Fitting a minibinder to a yippee-like protein

How does a small protein grip a surface that mixes exposed strand edges, oily side chains and charged loops? Backbone groups need hydrogen-bond partners, nonpolar groups need cover, and charges need compensation for any water they lose. That is the problem posed by our target, Protein yippee-like from Aquilegia coerulea.

Target sequence: MGRLFIESISSTMVYKCKCCRVDLTSSGQIIDKNFQSKSGKAYLFNKVVNITLGSCEDRSFVTGLHTVSDIHCSSCHQLLGWKYVSEGLCGQSEIQRREVHS

Starting binder: QPPPPPPFIFLARKGMKKEVKRILRRLRKMFANSEEARRYLDEALRLVDEAENEEEVNEILIAALPALGLEGYVLFVSDDDDDIDIQ

Predicted structure:
């Protein structure tokens, strides 16, 4: 077994992790392309694979406190983005609070 | 080497209502064949107009995703993706 479980995406337009090149999502999952981050462009996607969600954290934004969970590549752990979560939903995004790989 | 700083969203942008309304309208087009989704999204658009602060606007967007059966992930995208190059 020695490897993390990695899903593959069957699509003509696949976004990959810049660091380790695992598939993450596809252009067909794009909801909006007009998010921005301090580091560059950010897109809102419907579904993503090969990721783990970090702990839910409250962060201060210009608009107030918001609960977010950072998104990391499940293979190389590169920070990829974030997901807005409700306070009561933080535990539902994690599969038993354990890493998929070991 | 420290990790990248946390992302900001809409932070310095005027017209956060405009940006969220644009997303909601795009979702309305995606679900144009669902009368109930259209009604939900029309109400969401109205609530954005009436929101008193940007936190309420953002919560309207966040609530719309699961209500439509979507999972919303914001990912950083490379500047080199004008092409379908994927990487």
């Amino acid at each position: 077994m020695g490897r993390l479980f990695i899903e593959s995406i069957s699509s003509t337009m696949v976004y990959k992790c810049k660091c380790c090149r695992v598939d993450l999502t596809s252009s067909g999952q794009i909801i909006d392309k007009n998010f921005q981050s301090k580091s560059g462009k950010a897109y809102l996607f419907n579904k993503v694979v090969n990721i783990t969600l970090g702990s839910c954290e409250d962060r201060s934004f210009v608009t107030g406190l918001h609960t977010v969970s950072d998104i990391h590549c499940s293979s190389c752990h590169q920070l990829l983005g974030w997901k807005y979560v409700s306070e009561g939903l933080c535990g539902q995004s994690e599969i038993q609070r354990r890493e998929v790989h070991s | 080497q420290p990790p990248p700083p946390p992302p900001f969203i809409f932070l310095a942008r005027k017209g956060m209502k405009k940006e969220v309304k644009r997303i909601l309208r795009r979702l309305r087009k995606m679900f144009a064949n669902s009368e109930e989704a259209r009604r939900y999204l029309d109400e969401a658009l109205r609530l954005v107009d009436e929101a008193e602060n940007e936190e309420e606007v953002n919560e309207i967007l966040i609530a719309a995703l699961p209500a439509l059966g979507l999972e919303g992930y914001v990912l950083f995208v490379s500047d080199d993706d004008d092409d379908i190059d994927i990487q």

All structures and binding effects here are computed, and none has been tested by experiment. The 87-residue binder pairs one strand with two target strands, while its helices and loops touch the surrounding surface. Each trial mutates the incumbent, the best design so far, and mutations carry forward only when they improve on it.

Is binding to the target enhanced by the E19D+L75H variant? Prediction: No, greatly diminished. In the incumbent, Glu19 only grazes target Asn34, but Leu75 sits on the strand among target Phe45, Val48, Ile71 and Leu80. Polar histidine probably suits that oily pocket poorly, though the variant cannot be placed reliably.

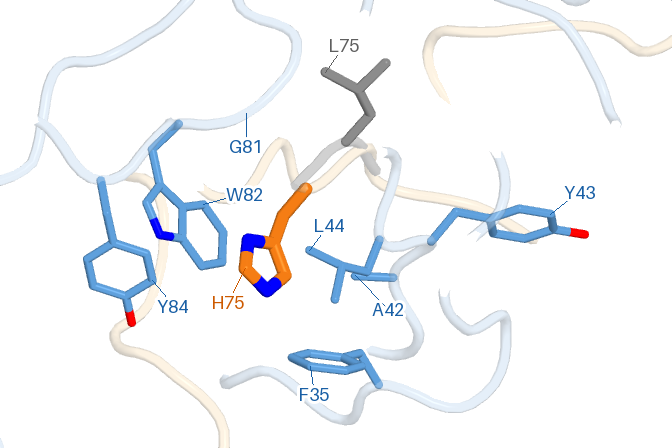
L75H near target Tyr43, Leu44 and Trp82, with the old side chain gray, the new one orange and target residues blue. Only one of the repeated predictions is pictured each time, with dashes for its possible hydrogen bonds; only those that persist from model to model count as bonds in the text.

Does E71Q+I84Y compromise recognition of the target? Prediction: No, recognition is essentially unaffected. Binder position 71 stays marginal. The new tyrosine in the binder's tail lies against target Met13 and Tyr15 and pairs backbones with Lys16, but a hydrogen bond to target His66 disappears elsewhere, perhaps offsetting the gain.

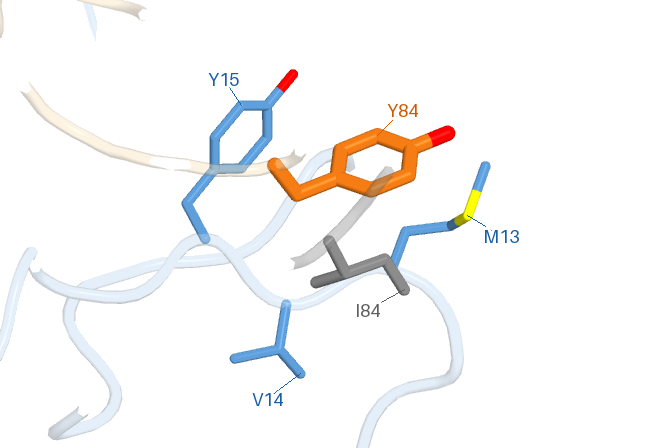
I84Y near target Met13, Val14 and Tyr15, with the old binder overlaid on the new pose.

Is the effect of R26V+E54D+I86V on affinity positive, negative, or null? Prediction: Null. The binder's first helix gives up its Arg26 salt bridge to target Asp32, while Val86 in its tail finds target Cys19 and Gln78. These changes may cancel, and binder position 54 makes little contact either way.

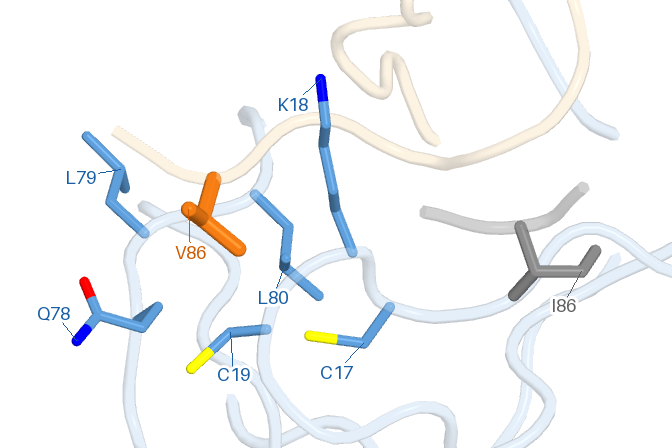
I86V near target Cys19 and Gln78, with the old binder overlaid on the new pose.

Is binding enhanced by P7A+L75E? Prediction: No, sharply diminished. The incumbent's loop residue Pro7 rests on target Trp82, and its Leu75 occupies the nonpolar pocket. No dependable pose emerges, but the cost of burying a glutamate's charge is the likelier culprit.

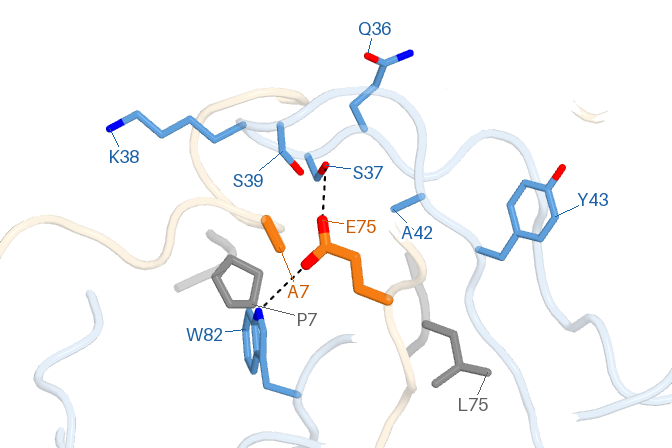
P7A+L75E with target Lys38, Tyr43 and Trp82.

Does V74T+L75M compromise recognition? Prediction: Yes, severely. Binder Val74 ordinarily meets target Phe35 and Trp82. Threonine would bring a hydroxyl to those rings, and methionine would replace branched leucine with a flexible chain. Either could hurt, and the model offers no trustworthy placement to tell them apart.

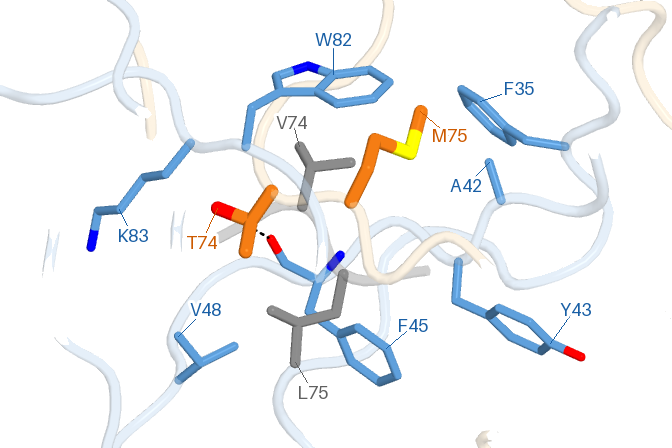
V74T+L75M with target Phe35, Phe45, Val48 and Trp82.

Is the effect of R26K+I84L+Q87E on affinity positive, negative, or null? Prediction: Null. Binder Lys26 keeps the positive charge and the salt bridge to target Asp32. In the tail, Leu84 picks up target Met13 while Glu87 stays unengaged, so the interface chemistry changes little.

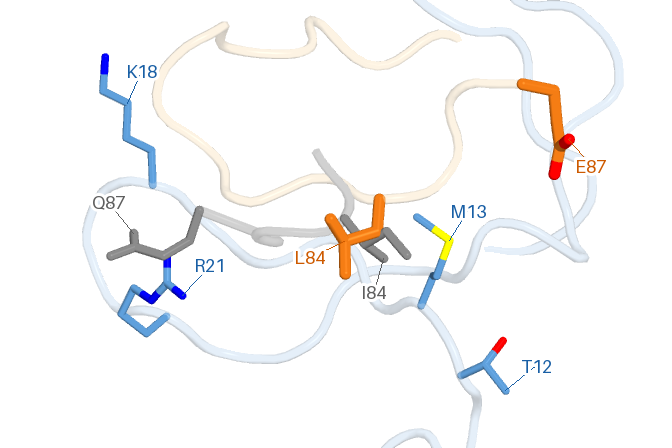
I84L+Q87E with target Met13, Lys18 and Arg21.

Is binding enhanced by the M16N+I23K variant? Prediction: No, diminished. On the binder's first helix, Met16 covers target Thr63, and Ile23 covers target Asp32 and Phe35. Neither polar replacement holds a lasting contact, and the binder shifts, suggesting that this nonpolar face helps seat it.

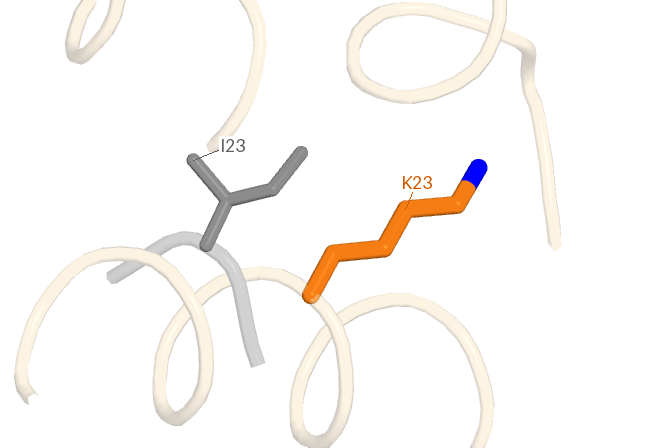
I23K, with the old binder overlaid on the new pose and no target residue near enough to draw.

Does F8E+L11I+F76M compromise recognition? Prediction: No, it stays about level. Binder Glu8 forms a salt bridge with target Lys38, and Ile11 reaches target Asn34 and Phe35, although the hydrogen bond to target His66 goes. On the binder's strand, Met76 retains phenylalanine's contacts with target Leu80 and Trp82, so an aromatic ring seems dispensable there.

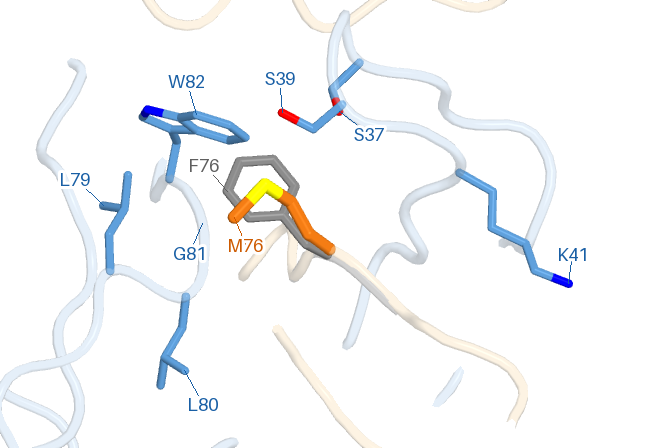
F76M beside target Leu79, Leu80 and Trp82.

Is the effect of F8M+L27F+L65V on affinity positive, negative, or null? Prediction: Negative. The incumbent's Phe8 leans on target Lys38, while its helical Leu27 and, faintly, Leu65 touch target Ile31. A bulkier Phe27 might crowd that spot, but the pose is too uncertain to establish a cause.

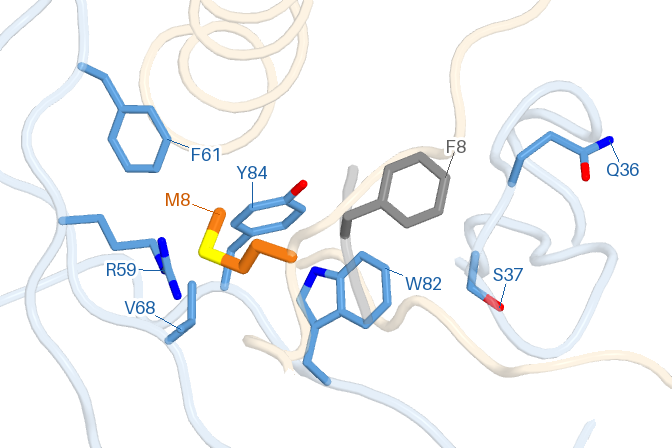
F8M with target Arg59, Phe61, Trp82 and Tyr84.

Is binding enhanced by L11A+I86L? Prediction: No, essentially unaltered. Binder position 11 has no stable partner before or after, while Leu86 gains target Cys19 and Gln78. New polar links also form to target Lys83 and Tyr84, and the contacts do not explain why no benefit follows.

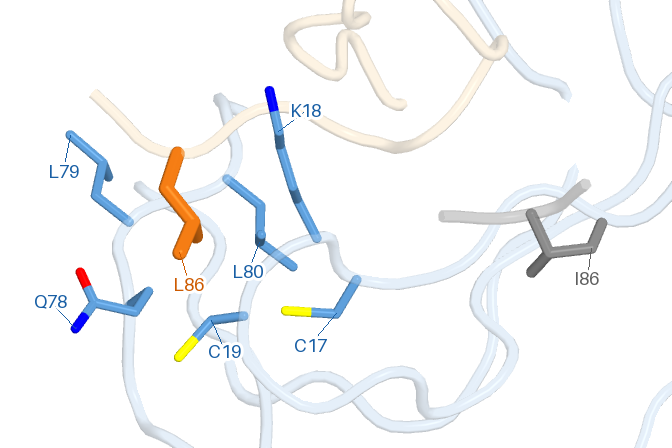
I86L near target Cys19 and Gln78, with the old binder overlaid on the new pose.

Does V74L+L75E+F76L compromise recognition? Prediction: Yes, badly. The original three residues pair their backbones with target Trp82, Tyr43 and Leu80, respectively, and the variant finds no convincing fit. A charge aimed into the pocket is again suspect, although its reshaped neighbors may contribute.

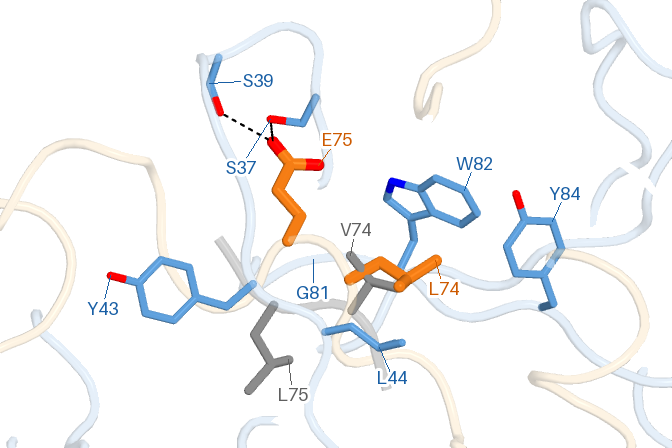
V74L+L75E with target Tyr43, Trp82 and Tyr84.

Is the effect of I23T+E71Y+L75V on affinity positive, negative, or null? Prediction: Negative. The binder's placement becomes uncertain, so we reason from the incumbent, whose Glu71 hardly engages the target. Valine may underfill the pocket that Leu75 occupies, and threonine offers less nonpolar surface to target Phe35.

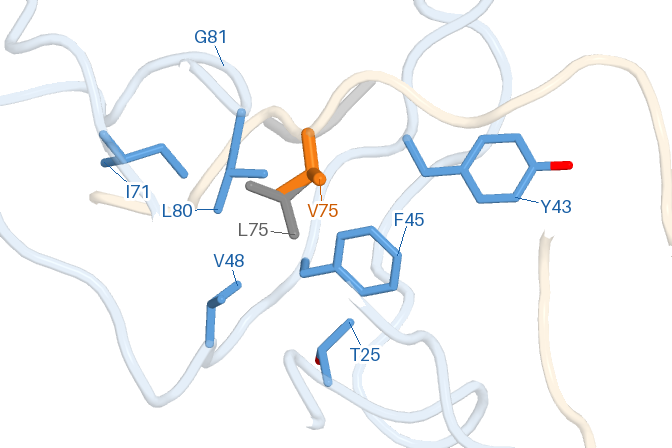
L75V among target Phe45, Val48, Ile71 and Leu80.

Is binding enhanced by the G72A+D85L variant? Prediction: Yes, enhanced. Where glycine only brushes the target, binder Ala72 makes a backbone hydrogen bond with target Tyr84, perhaps because alanine steadies the strand. In the tail, Leu85 replaces an idle aspartate and lies against target Lys16. The pose also shifts, and neither mutation can claim sole credit. Both enter the incumbent.

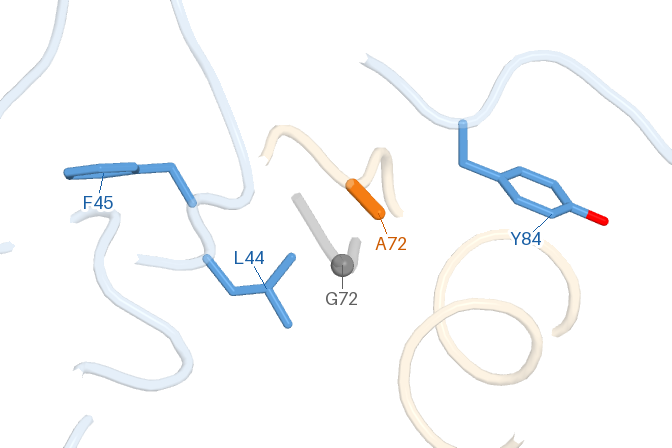
G72A near target Leu44, Phe45 and Tyr84.

Does L70M+D83S compromise recognition? Prediction: No, recognition improves. Binder Met70 keeps leucine's loop contact with target Asn46. Whereas Asp83 scarcely reaches target Lys16, Ser83 nestles against target Lys18 and hydrogen-bonds to Arg21. A small hydroxyl may fit this basic patch better than a carboxylate does. Both mutations carry forward.

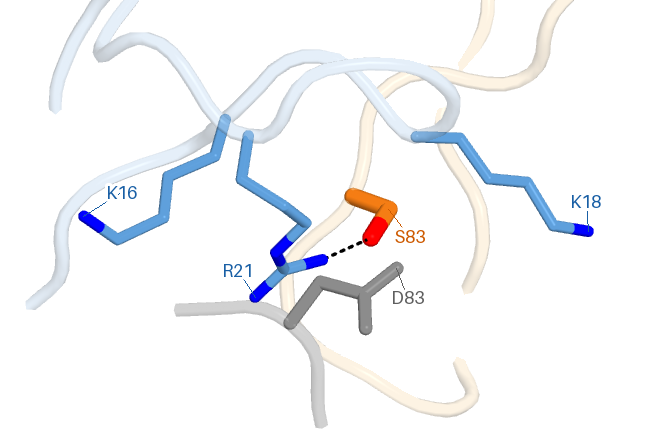
D83S near target Lys16, Lys18 and Arg21, with the old binder overlaid on the new pose.

Is the effect of A63S+F76P+D81G on affinity positive, negative, or null? Prediction: Positive. On the binder's third helix, Ser63 hydrogen-bonds to target Thr63 and His66, which alanine merely touches. Binder Pro76, lacking an amide hydrogen, loses the backbone bond to target Leu80 but sits against Ser37 and Trp82. Gly81 makes little contact, yet its flexibility may help the tail settle: binder Asp82 now forms a salt bridge with target Arg21, and binder Ile84 meets target Lys16 and Phe45. All three mutations join the incumbent.

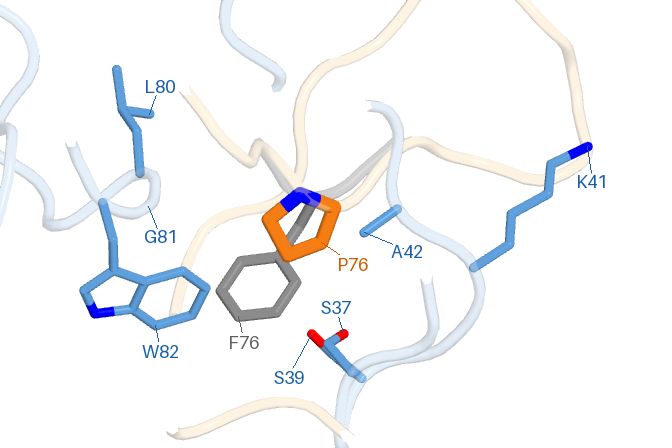
F76P beside target Ser37, Leu80 and Trp82.

Is binding enhanced by E59A+L75M? Prediction: No, greatly diminished. Trimming the binder's helical Glu59 removes its contact with target Phe61 and its hydrogen bond to the backbone of target Val62. Met75 keeps leucine's pocket partners, so the contacts point toward E59A, but a poorer methionine fit remains possible.

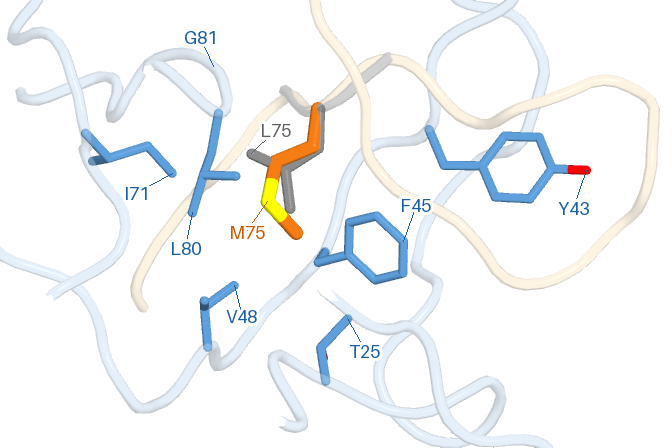
L75M among target Phe45, Val48, Ile71 and Leu80.

Does E71I+Y73H+L75H compromise recognition? Prediction: Yes, severely. In this incumbent, Glu71 forms salt bridges with target Lys47 and Lys83, and Tyr73 spreads over a patch including target Val48 and Ile71. The variant has no reliable pose, plausibly because it removes that charge while putting polar histidines at two packing positions.

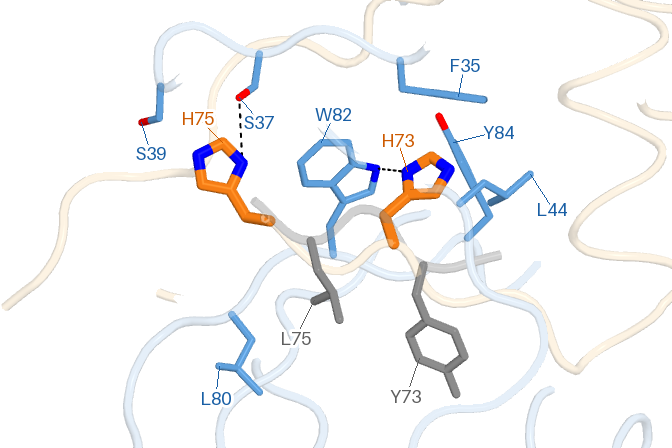
Y73H+L75H with target Phe35, Leu44, Leu80 and Trp82.

Is the effect of M70I+E71Q on affinity positive, negative, or null? Prediction: Strongly negative. Binder Ile70 only skims target Asn46, where methionine packs, and neutral Gln71 trades the salt bridges for a hydrogen bond to target Lys83. The earlier tolerance of E71Q may reflect a pose without those bridges, though branched isoleucine could share the blame here.

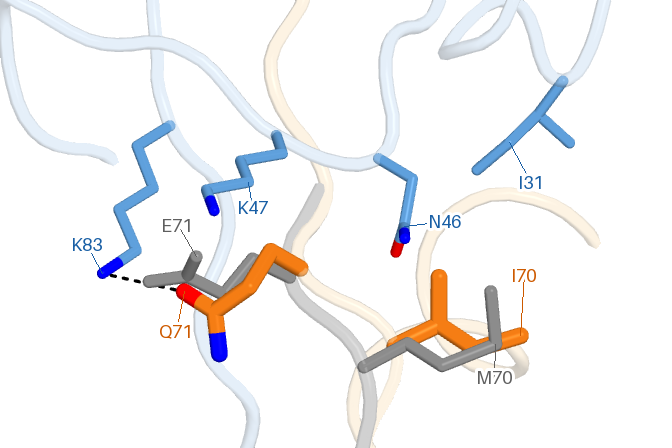
M70I+E71Q with target Ile31, Asn46, Lys47 and Lys83.

The best design overall therefore carries A63S+L70M+G72A+F76P+D81G+D83S+D85L. It is predicted to bind far better than the start, with a confidently modeled interface.

Final binder: QPPPPPPFIFLARKGMKKEVKRILRRLRKMFANSEEARRYLDEALRLVDEAENEEEVNEILISALPALGMEAYVLPVSDDGDSILIQ

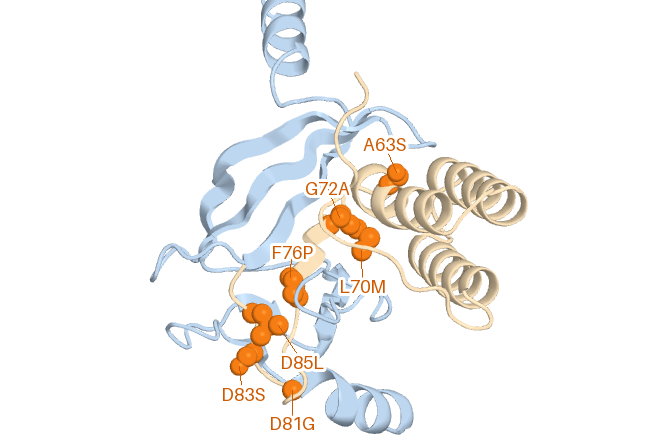
The whole final complex, with the target pale blue, the binder pale orange and side chains that differ from the start as orange spheres.

What, then, does this target want? The predictions favor a binder strand paired with the backbones of target Tyr43, Phe45, Trp82 and Tyr84. That strand carries small Ala72, aromatic Tyr73, nonpolar Val74 and, in the oily pocket, Leu75. Every variant replacing that leucine fares worse, although always alongside other mutations. Binder position 76 is more forgiving, accepting methionine or proline.

Around the strand, the predictions favor a binder with acidic Glu71 beside the target's lysines, flexible Met70 next to it, and hydrogen-bonding Glu59 and Ser63 on the third helix. They also favor a tail combining small Gly81 and Ser83 with nonpolar Ile84 and Leu85. The predictions argue against polar or charged residues at binder positions 23 and 75, against removing engaged glutamates, and against assuming that an extra contact raises the predicted affinity.